The starting design is an antibody Fv, a heavy-chain and a light-chain variable domain, aimed at the periplasmic heavy metal sensor of Leptospira interrogans. The prefixes H: and L: mark the binder's chains, residues without a prefix in the contacts belong to the target, and numbering runs sequentially along each chain rather than by an antibody scheme.

Target sequence: MDLNDSQKKELYRIKDEILSKRKELKLQGPRIPAEVLTEFRQPTLDEKKINKSFELEMNKMIEMRTFMTKKAVEFHSILTPEQRNQLVDLITEFQQKHRHHDD

Starting design: VH: QVQLVQSGAEVKKPGASVKVSCKASGYFFIFHSIHWVRQAPGQGLEWMGTIDVALVEANYAQKFQGRVSMTRDTSTSTVYMELSSLRYEDTAVYYCARLSNPDLIGLFLGLPYYDDYWGQGTLVTVSS VL: QSVLTQPASVSGSPGQSITISCTGTSSDMRKNYDVSWYQQHPGKAPKLMIYEDDKRASGVSSRFSGSKSGNTASLTISGLQAEDEADYYCFSEGHGNTSVFGGGTKLTVL

Computed backbone of the complex, before any changes:
């Protein structure tokens, strides 16, 4: 798929903003929050502290998802209809080839 | 199991071109960028460029602008690096690598960090 | 040619801790760029040790840690072992044509 110079510039801006947001949020990903592990060592497990730690991580994930949706809309807007169709066809082809868990 | 299998060693004369292939398997090829990194004998690692496989968007180190080209073939899950106007100092082992960050489509899909995988390397010797 | 600055060599005794520095320009080491560290034994492809500045790659010993502050990243290896003797490279991954390796550091364990 051939991107012109204006599309490339917008693509780099979008990627740069995504990377910046990842660093801002410091998502722990699939890891158990460090604060929860610290609390599990205590003589009693404080339900409110654990819930607060999970709530904070969930709020970061929601913020990241909202941000990524906005970036996906921006990415879609920089592509031509033909480029959008080419991308969807490519993804669909690969998803069909791996539907049976061949890897 | 992720594998990157590169084409065999090449001997080229100054001024010629070389095209190294890198066949990927064991993962969703279009969700990851492929980097090309070379290492001259006794020297350090040198980043040459990256190709976003889905978009076919390549970015080259400034040193190689104008004489490197990175392409891909989705039907064979293969990436190519072509280096033209070869010089004696281009003698090196050339690696393809899938490094930790996914490409843009992979980022939108929420793909996490991945382990890196390196091809076995391709020795290119420039000799008269 | 842009290259991140690393010491050419460092050495330490078994059990000691050592730190390898990696310094670049503000354009090569922007705040949102990820720094990775690679270990390379002779004749082998590089192996990822640290990604996203301070996260250990899968299967990497807790003796390895990374950090980044301003334009400088650091790899610290505690409890040095003979197997740690290798070349170490930092890598700053940006967008466009801004990705760059450091010059490499040979670690010797005496």
């Amino acid at each position: 798929m051939d991107l012109n110079d204006s599309q490339k510039k917008e693509l780099y801006r979008i990627k740069d903003e995504i990377l910046s947001k990842r660093k801002e949020l410091k998502l722990q990903g699939p890891r158990i929050p460090a604060e929860v592990l610290t609390e599990f060592r205590q003589p009693t497990l404080d339900e409110k502290k654990i819930n607060k730690s999970f709530e904070l991580e969930m709020n970061k994930m929601i913020e990241m998802r909202t941000f990524m949706t906005k970036k996906a809309v921006e990415f879609h807007s920089i592509l031509t209809p033909e480029q959008r169709n080419q991308l969807v066809d490519l993804i669909t082809e690969f998803q069909q080839k791996h539907r049976h868990h061949d890897d | 199991q992720v594998q990157l299998v590169q084409s065999g060693a090449e001997v080229k004369k100054p001024g010629a071109s070389v095209k190294v292939s890198c066949k990927a398997s064991g993962y969703f090829f279009i969700f990851h960028s492929i980097h090309w990194v070379r290492q001259a004998p006794g020297q350090g690692l040198e980043w040459m460029g990256t190709i976003d496989v889905a978009l076919v968007e390549a970015n080259y180190a400034q040193k190689f602008q104008g004489r490197v080209s990175m392409t891909r073939d989705t039907s064979t899950s293969t990436v190519y690096m072509e280096l033209s106007s070869l010089r004696y100092e281009d003698t090196a082992v050339y690696y393809c690598a899938r490094l930790s960050n996914p490409d843009l489509i992979g980022l939108f899909l929420g793909l996490p960090y991945y382990d890196d995988y390196w091809g076995q390397g391709t020795l290119v010797t420039v000799s008269s | 040619q842009s290259v991140l600055t690393q010491p050419a060599s460092v050495s330490g005794s078994p059990g000691q801790s050592i730190t390898i520095s990696c310094t670049g320009t503000s354009s090569d080491m922007r705040k949102n760029y990820d720094v990775s560290w690679y270990q390379q034994h002779p004749g082998k492809a590089p192996k990822l040790m640290i990604y996203e500045d301070d996260k250990r790659a899968s299967g990497v010993s807790s003796r390895f840690s990374g950090s980044k502050s301003g334009n400088t990243a650091s790899l610290t290896i505690s409890g040095l072992q003979a197997e740690d003797e290798a070349d170490y490279y930092c890598f700053s991954e940006g967008h466009g044509n801004t990705s760059v390796f450091g010059g490499g550091t040979k670690l010797t364990v005496l």

In the model, the antibody sits mostly on helices, and its two chains do different jobs. The heavy chain covers an oily surface. From CDR-H1, H:Phe28, H:Phe29 and H:Ile30 reach target Leu90, Ile91, Phe94 and His98. From CDR-H2 and CDR-H3, H:Leu55, H:Leu104, H:Ile105 and H:Phe108 gather around target Phe75, with Leu11, Leu87 and Met68 nearby. H:Glu57 touches target Lys8 and hydrogen-bonds to Tyr12. The light chain works on a charged patch: L:Asp34 and L:Asp53 pair with target Lys23, L:Glu52 with Arg22, and L:Asn32 hydrogen-bonds to Asp16 and Ser20. Both the structures and the outcomes discussed here are computed; nothing has been measured in a laboratory.

The first design combines the mutations H:F108L, in CDR-H3, and L:Y33A, in CDR-L1. The modelled interface neither improves nor deteriorates, so the starting design remains the current lead. H:Phe108 lies against target Met68, Lys71, Ala72 and Phe75; H:Leu108 keeps the last three and exchanges Met68 for Ile18. L:Ala33 keeps the hydrogen bond to Lys23, which comes from the binder's backbone. Leucine is still hydrophobic, which probably helps it stand in for phenylalanine here.

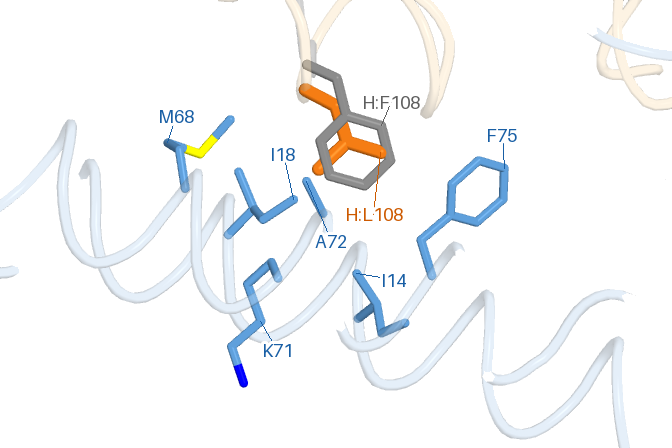
Close-up of H:F108L, with the old side chain in gray, the new one in orange and target residues in blue, including Met68, Lys71, Ala72 and Phe75. Each close-up shows one of several predicted models, with close polar atoms joined by dashes; the discussion ignores those that don't recur across predictions.

The mutation H:L104I, in CDR-H3, gives a design that performs level with the current lead in silico, and the lead stays. H:Leu104 rests on target Leu11 and Phe75. H:Ile104 holds both and adds Lys15. The two side chains are equal in size and equally nonpolar, so a similar prediction is unsurprising.

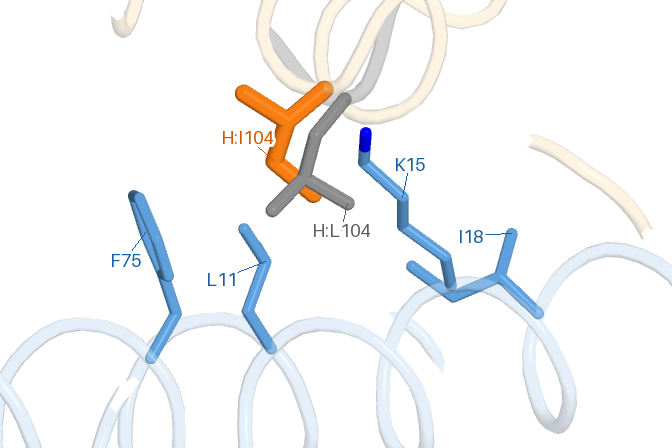
Close-up of H:L104I with target Leu11, Lys15, Ile18 and Phe75.

With H:E57D, in CDR-H2, predicted binding is essentially unchanged, and the current lead is kept. H:Glu57 lies against target Lys8 and hydrogen-bonds to Tyr12. The shorter H:Asp57 keeps the hydrogen bond and forms a salt bridge with Lys8. Both residues are acidic, which likely explains why they serve about equally beside a lysine.

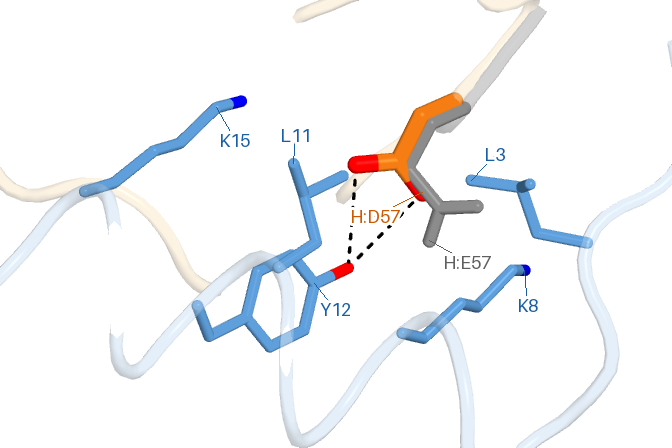
Close-up of H:E57D with target Leu3, Lys8, Leu11, Tyr12 and Lys15.

L:Y33P, in CDR-L1, and L:Y51R, in the light-chain framework, come together. The calculation neither favors nor disfavors the pair, and the lead does not change. L:Pro33 loses the backbone hydrogen bond to target Lys23, and L:Arg51 gives up the one L:Tyr51 makes to Arg31. An arginine facing an arginine would be expected to repel, so losing that contact makes sense. The contacts do not show what offsets these losses.

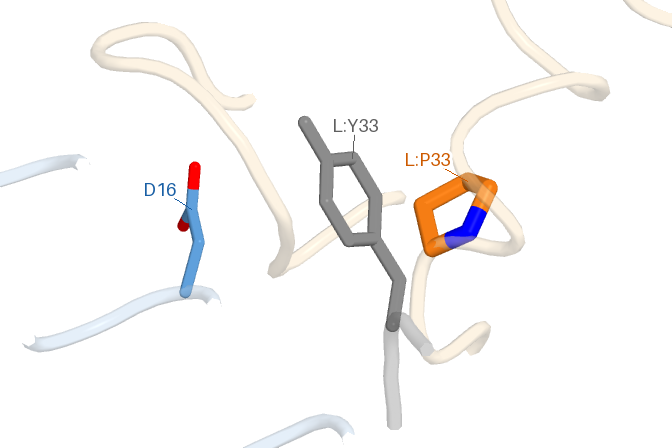
Close-up of L:Y33P with target Asp16.

Next come H:I30T, in CDR-H1, and H:I105F, in CDR-H3. This design is a poorer predicted binder than the current lead, which is retained. H:Ile30 touches target Leu90, Ile91 and Phe94, and H:Thr30 loses Ile91. H:Ile105 sits on Phe75 and Leu87, while H:Phe105 shifts to Leu87 and Ile91, away from Phe75. Threonine's polar hydroxyl may suit this oily surface less well, but the two mutations are not separated, so neither can be blamed alone.

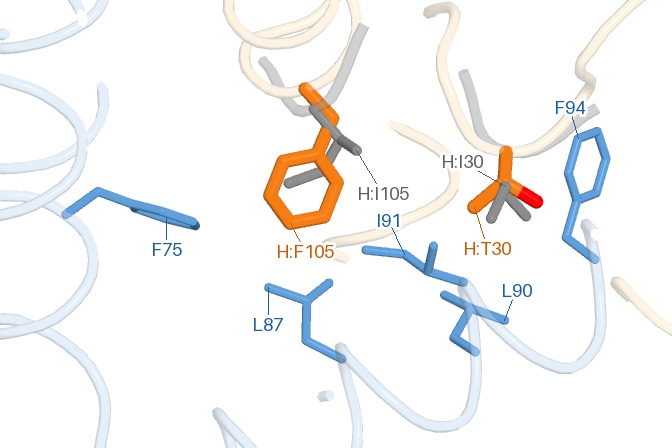
Close-up of H:I30T and H:I105F with target Phe75, Leu87, Leu90, Ile91 and Phe94.

L:Y33Q returns to CDR-L1, this time alone, and is disfavored by the calculation; the lead stands. L:Gln33 loses the backbone hydrogen bond to target Lys23, and L:Asn32 loses its side-chain hydrogen bond to the backbone of Asp16. Yet the proline design shows both losses without a predicted penalty. The contacts therefore do not explain this result.

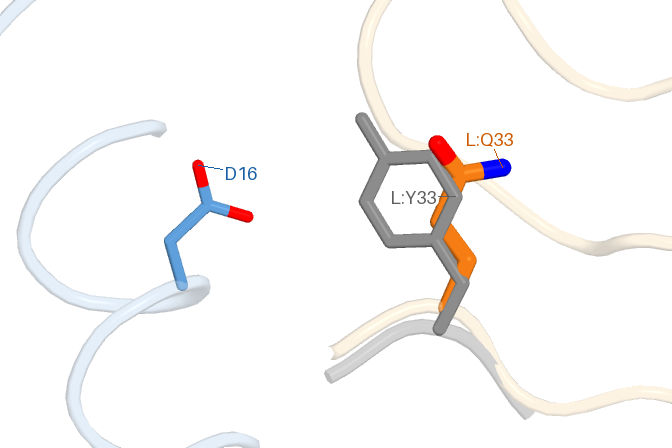
Close-up of L:Y33Q with target Asp16.

H:L55Y, in CDR-H2, is paired with H:I105N, in CDR-H3. The design underperforms the current lead in silico and is set aside. H:Leu55 covers target Met1, Leu11 and Phe75, and H:Ile105 covers Phe75 and Leu87. The model cannot place either new side chain reliably, so their contacts cannot be read. A plausible reason for the drop is that both replacements bring polar groups to a hydrophobic area, though the shares of the two are unknown.

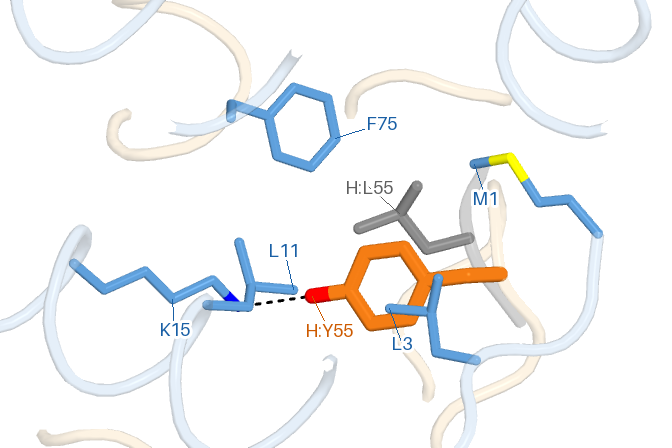
Close-up of H:L55Y with target Met1, Leu3, Leu11, Lys15 and Phe75.

H:V56L, also in CDR-H2, leaves predicted binding about where it was, and the current lead carries on. H:Val56 only grazes target Met1, and so does H:Leu56. A slightly larger nonpolar side chain probably matters little where there is so little contact.

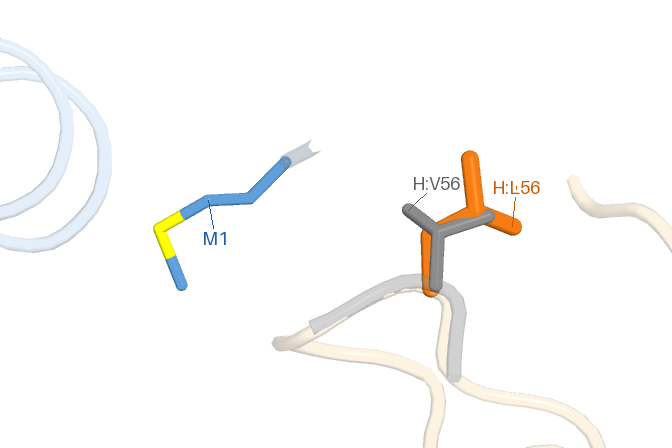
Close-up of H:V56L with target Met1.

The mutation H:I105V, in CDR-H3, yields a design on a par with the current lead, which is unchanged. H:Ile105 contacts target Phe75 and Leu87, whereas H:Val105 is modelled against Ile91. Valine is smaller but just as free of polar groups, which may be enough to hold its place on this oily surface.

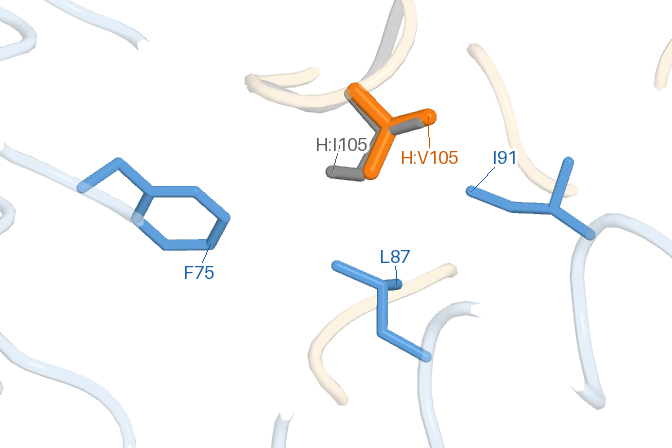
Close-up of H:I105V with target Phe75, Leu87 and Ile91.

H:G26N, in CDR-H1, makes no appreciable difference to the prediction, and the lead remains. H:Gly26 sits at the edge, only just reaching target Asp103, and H:Asn26 has no lasting contact at all. With so little at stake there, a neutral result is reasonable.

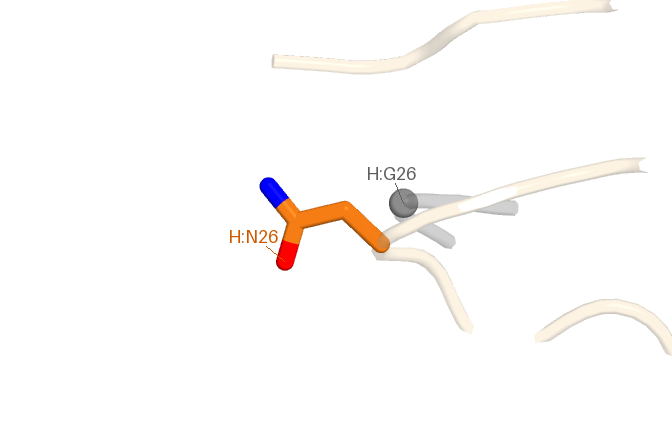
Close-up of H:G26N, with no target residue close enough to be drawn.

H:L55M, in CDR-H2, matches the current lead in the calculation without displacing it. H:Leu55 packs against target Met1, Leu11 and Phe75; H:Met55 keeps Met1 and Phe75 and takes Leu3 in place of Leu11. One flexible nonpolar side chain appears to substitute well for another.

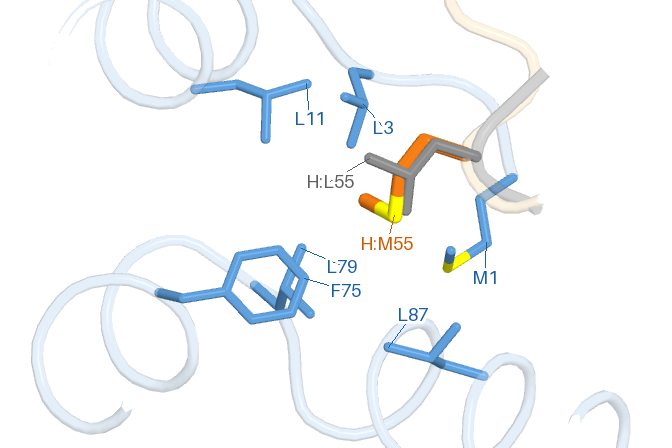
Close-up of H:L55M with target Met1, Leu3, Leu11, Phe75, Leu79 and Leu87.

Two mutations arrive together: H:E57K, in CDR-H2, and H:L104Y, in CDR-H3. Predicted binding is far weaker, and the current lead is kept. H:Glu57 had been in contact with target Lys8 and Tyr12, and H:Leu104 with Leu11 and Phe75. Neither new side chain has a dependable position in the model. H:Lys57 puts a positive charge where Lys8 already supplies one, so repulsion is a likely contributor, but the pair leaves the separate effects open.

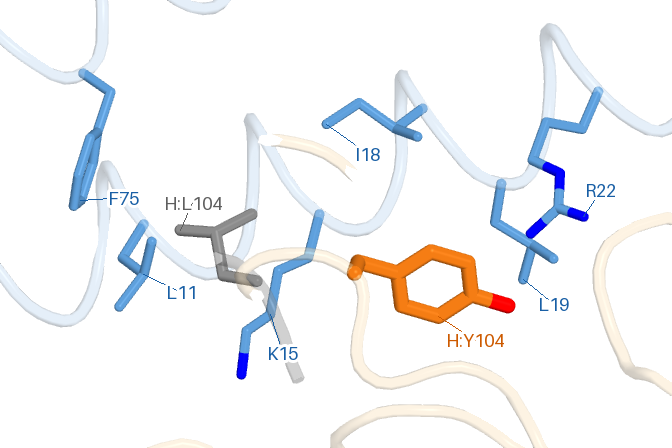
Close-up of H:L104Y with target Leu11, Lys15, Ile18, Leu19, Arg22 and Phe75.

H:E57M, in CDR-H2, is combined with L:G96S, in CDR-L3. This design outperforms the current lead in silico and becomes the new lead, so both mutations are carried forward. H:Met57 spreads over target Leu3, Lys8, Leu11 and Tyr12, and its backbone hydrogen-bonds to Tyr12. L:Gly96 hardly meets Tyr12, while L:Ser96 packs against it. The side-chain hydrogen bond of H:Glu57 is gone, but a long, uncharged methionine can cover more of the nonpolar surface, which may account for part of the gain. How much belongs to the serine is not known.

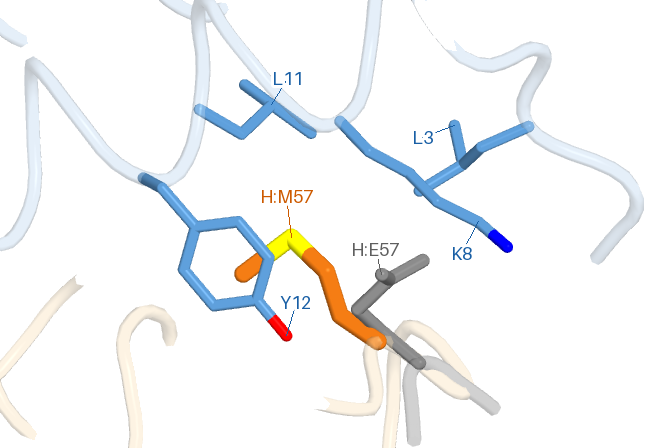
Close-up of H:E57M with target Leu3, Lys8, Leu11 and Tyr12.

On this new lead, H:F28D, in CDR-H1, is tried with H:N101Y, in CDR-H3. The result is a design of equal predicted quality, and the lead holds. H:Phe28 lies on target Phe94 and His98; H:Asp28 loses Phe94 but hydrogen-bonds to His98. H:Asn101 hydrogen-bonds to Arg22, while H:Tyr101 packs on Leu19 instead. Each position trades one type of contact for another, which may be why the total barely moves.

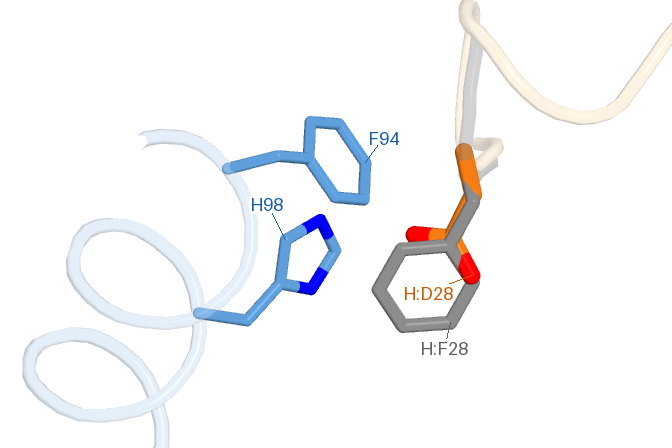
Close-up of H:F28D with target Phe94 and His98.

H:F28Y, in CDR-H1, and H:L107F, in CDR-H3, form another pair. By the calculation it is neither better nor worse than the current lead, which stays in place. H:Tyr28 keeps Phe94 and His98, and H:Phe107 keeps target Lys15, Ile18 and Leu19, just as H:Leu107 did. Aromatic replaces aromatic, and hydrophobic replaces hydrophobic, so the near tie fits the chemistry.

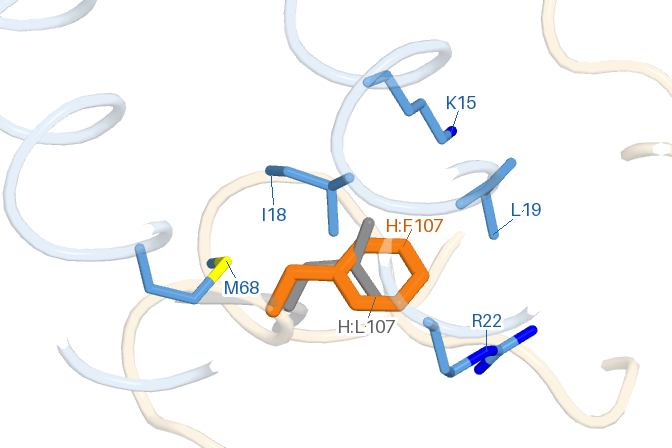
Close-up of H:L107F with target Lys15, Ile18, Leu19, Arg22 and Met68.

The mutation L:E52I, in CDR-L2, stands alone. It is favored by the calculation, and the design takes over as the current lead. In the previous lead, L:Glu52 hydrogen-bonds to target Gln28 and packs on it. L:Ile52 gives up the hydrogen bond but keeps the packing, and H:Tyr113 now packs on Gln28 too. One possible reason is that isoleucine has no charge to pull away from water when the surfaces meet.

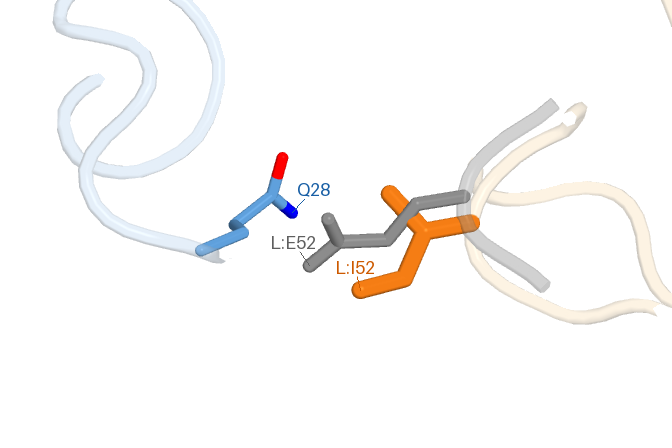
Close-up of L:E52I with target Gln28.

L:K55Q, in CDR-L2, draws level with the current lead but does not replace it. L:Lys55 has no stable partner on the target, and L:Gln55 only brushes Gln28. Removing a charge that engages nothing would be expected to change little.

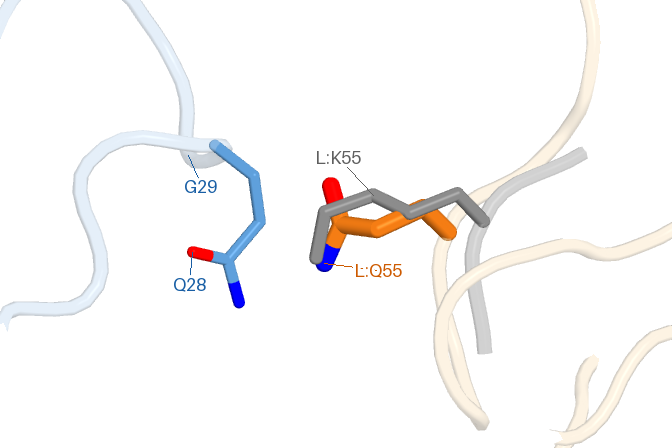
Close-up of L:K55Q with target Gln28 and Gly29.

The best design overall is therefore the one with H:E57M, L:G96S and L:E52I. It is a far better predicted binder than the starting design, although confidence in its modelled interface is only moderate.

Final design: VH: QVQLVQSGAEVKKPGASVKVSCKASGYFFIFHSIHWVRQAPGQGLEWMGTIDVALVMANYAQKFQGRVSMTRDTSTSTVYMELSSLRYEDTAVYYCARLSNPDLIGLFLGLPYYDDYWGQGTLVTVSS VL: QSVLTQPASVSGSPGQSITISCTGTSSDMRKNYDVSWYQQHPGKAPKLMIYIDDKRASGVSSRFSGSKSGNTASLTISGLQAEDEADYYCFSEGHSNTSVFGGGTKLTVL

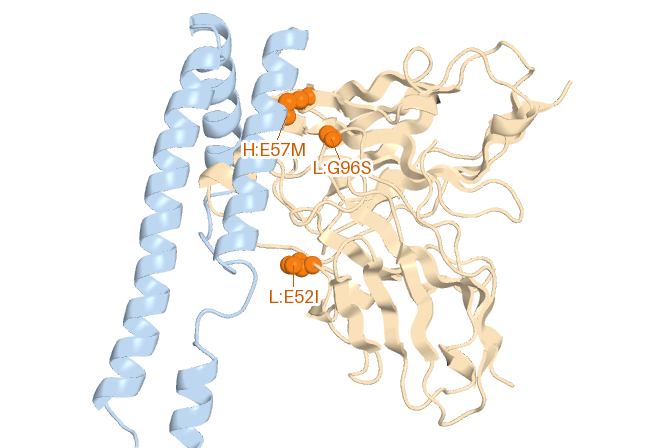
The whole final complex, with the target in pale blue, the binder in pale orange and the side chains that differ from the start as orange spheres.

What does this target want from a binder? The predictions favor a hydrophobic heavy chain. Around target Phe75, H:55, H:104, H:105 and H:108 carry much of the interface, and modest nonpolar swaps there are tolerated: methionine at 55, isoleucine at 104, valine at 105 and, within a pair, leucine at 108. Polar or bulkier replacements at 55, 104 and 105 appear only in pairs that do worse, so avoiding them is sensible but not proven. H:Ile30 also looks worth keeping, with the same doubt. H:28 is more forgiving, accepting tyrosine or aspartate within neutral pairs.

At H:57, beside target Lys8 and Tyr12, an acidic side chain is acceptable, methionine belongs to the better pair, and lysine belongs to the much worse one. A long nonpolar side chain is the best-supported choice, and a positive charge is the one to avoid.

On the light chain, the predictions favor isoleucine at L:52 against target Gln28, the clearest single gain. L:Asp34 and L:Asp53 suit the positive charge of Lys23, but neither is varied, so their importance is inferred from charge alone. L:33 calls for caution: glutamine alone is disfavored, while alanine and proline pass in neutral pairs, and the contacts offer no rule. Edge positions such as H:26, H:56 and L:55 have little predicted influence, so design effort is better spent on the side chains that meet the target squarely.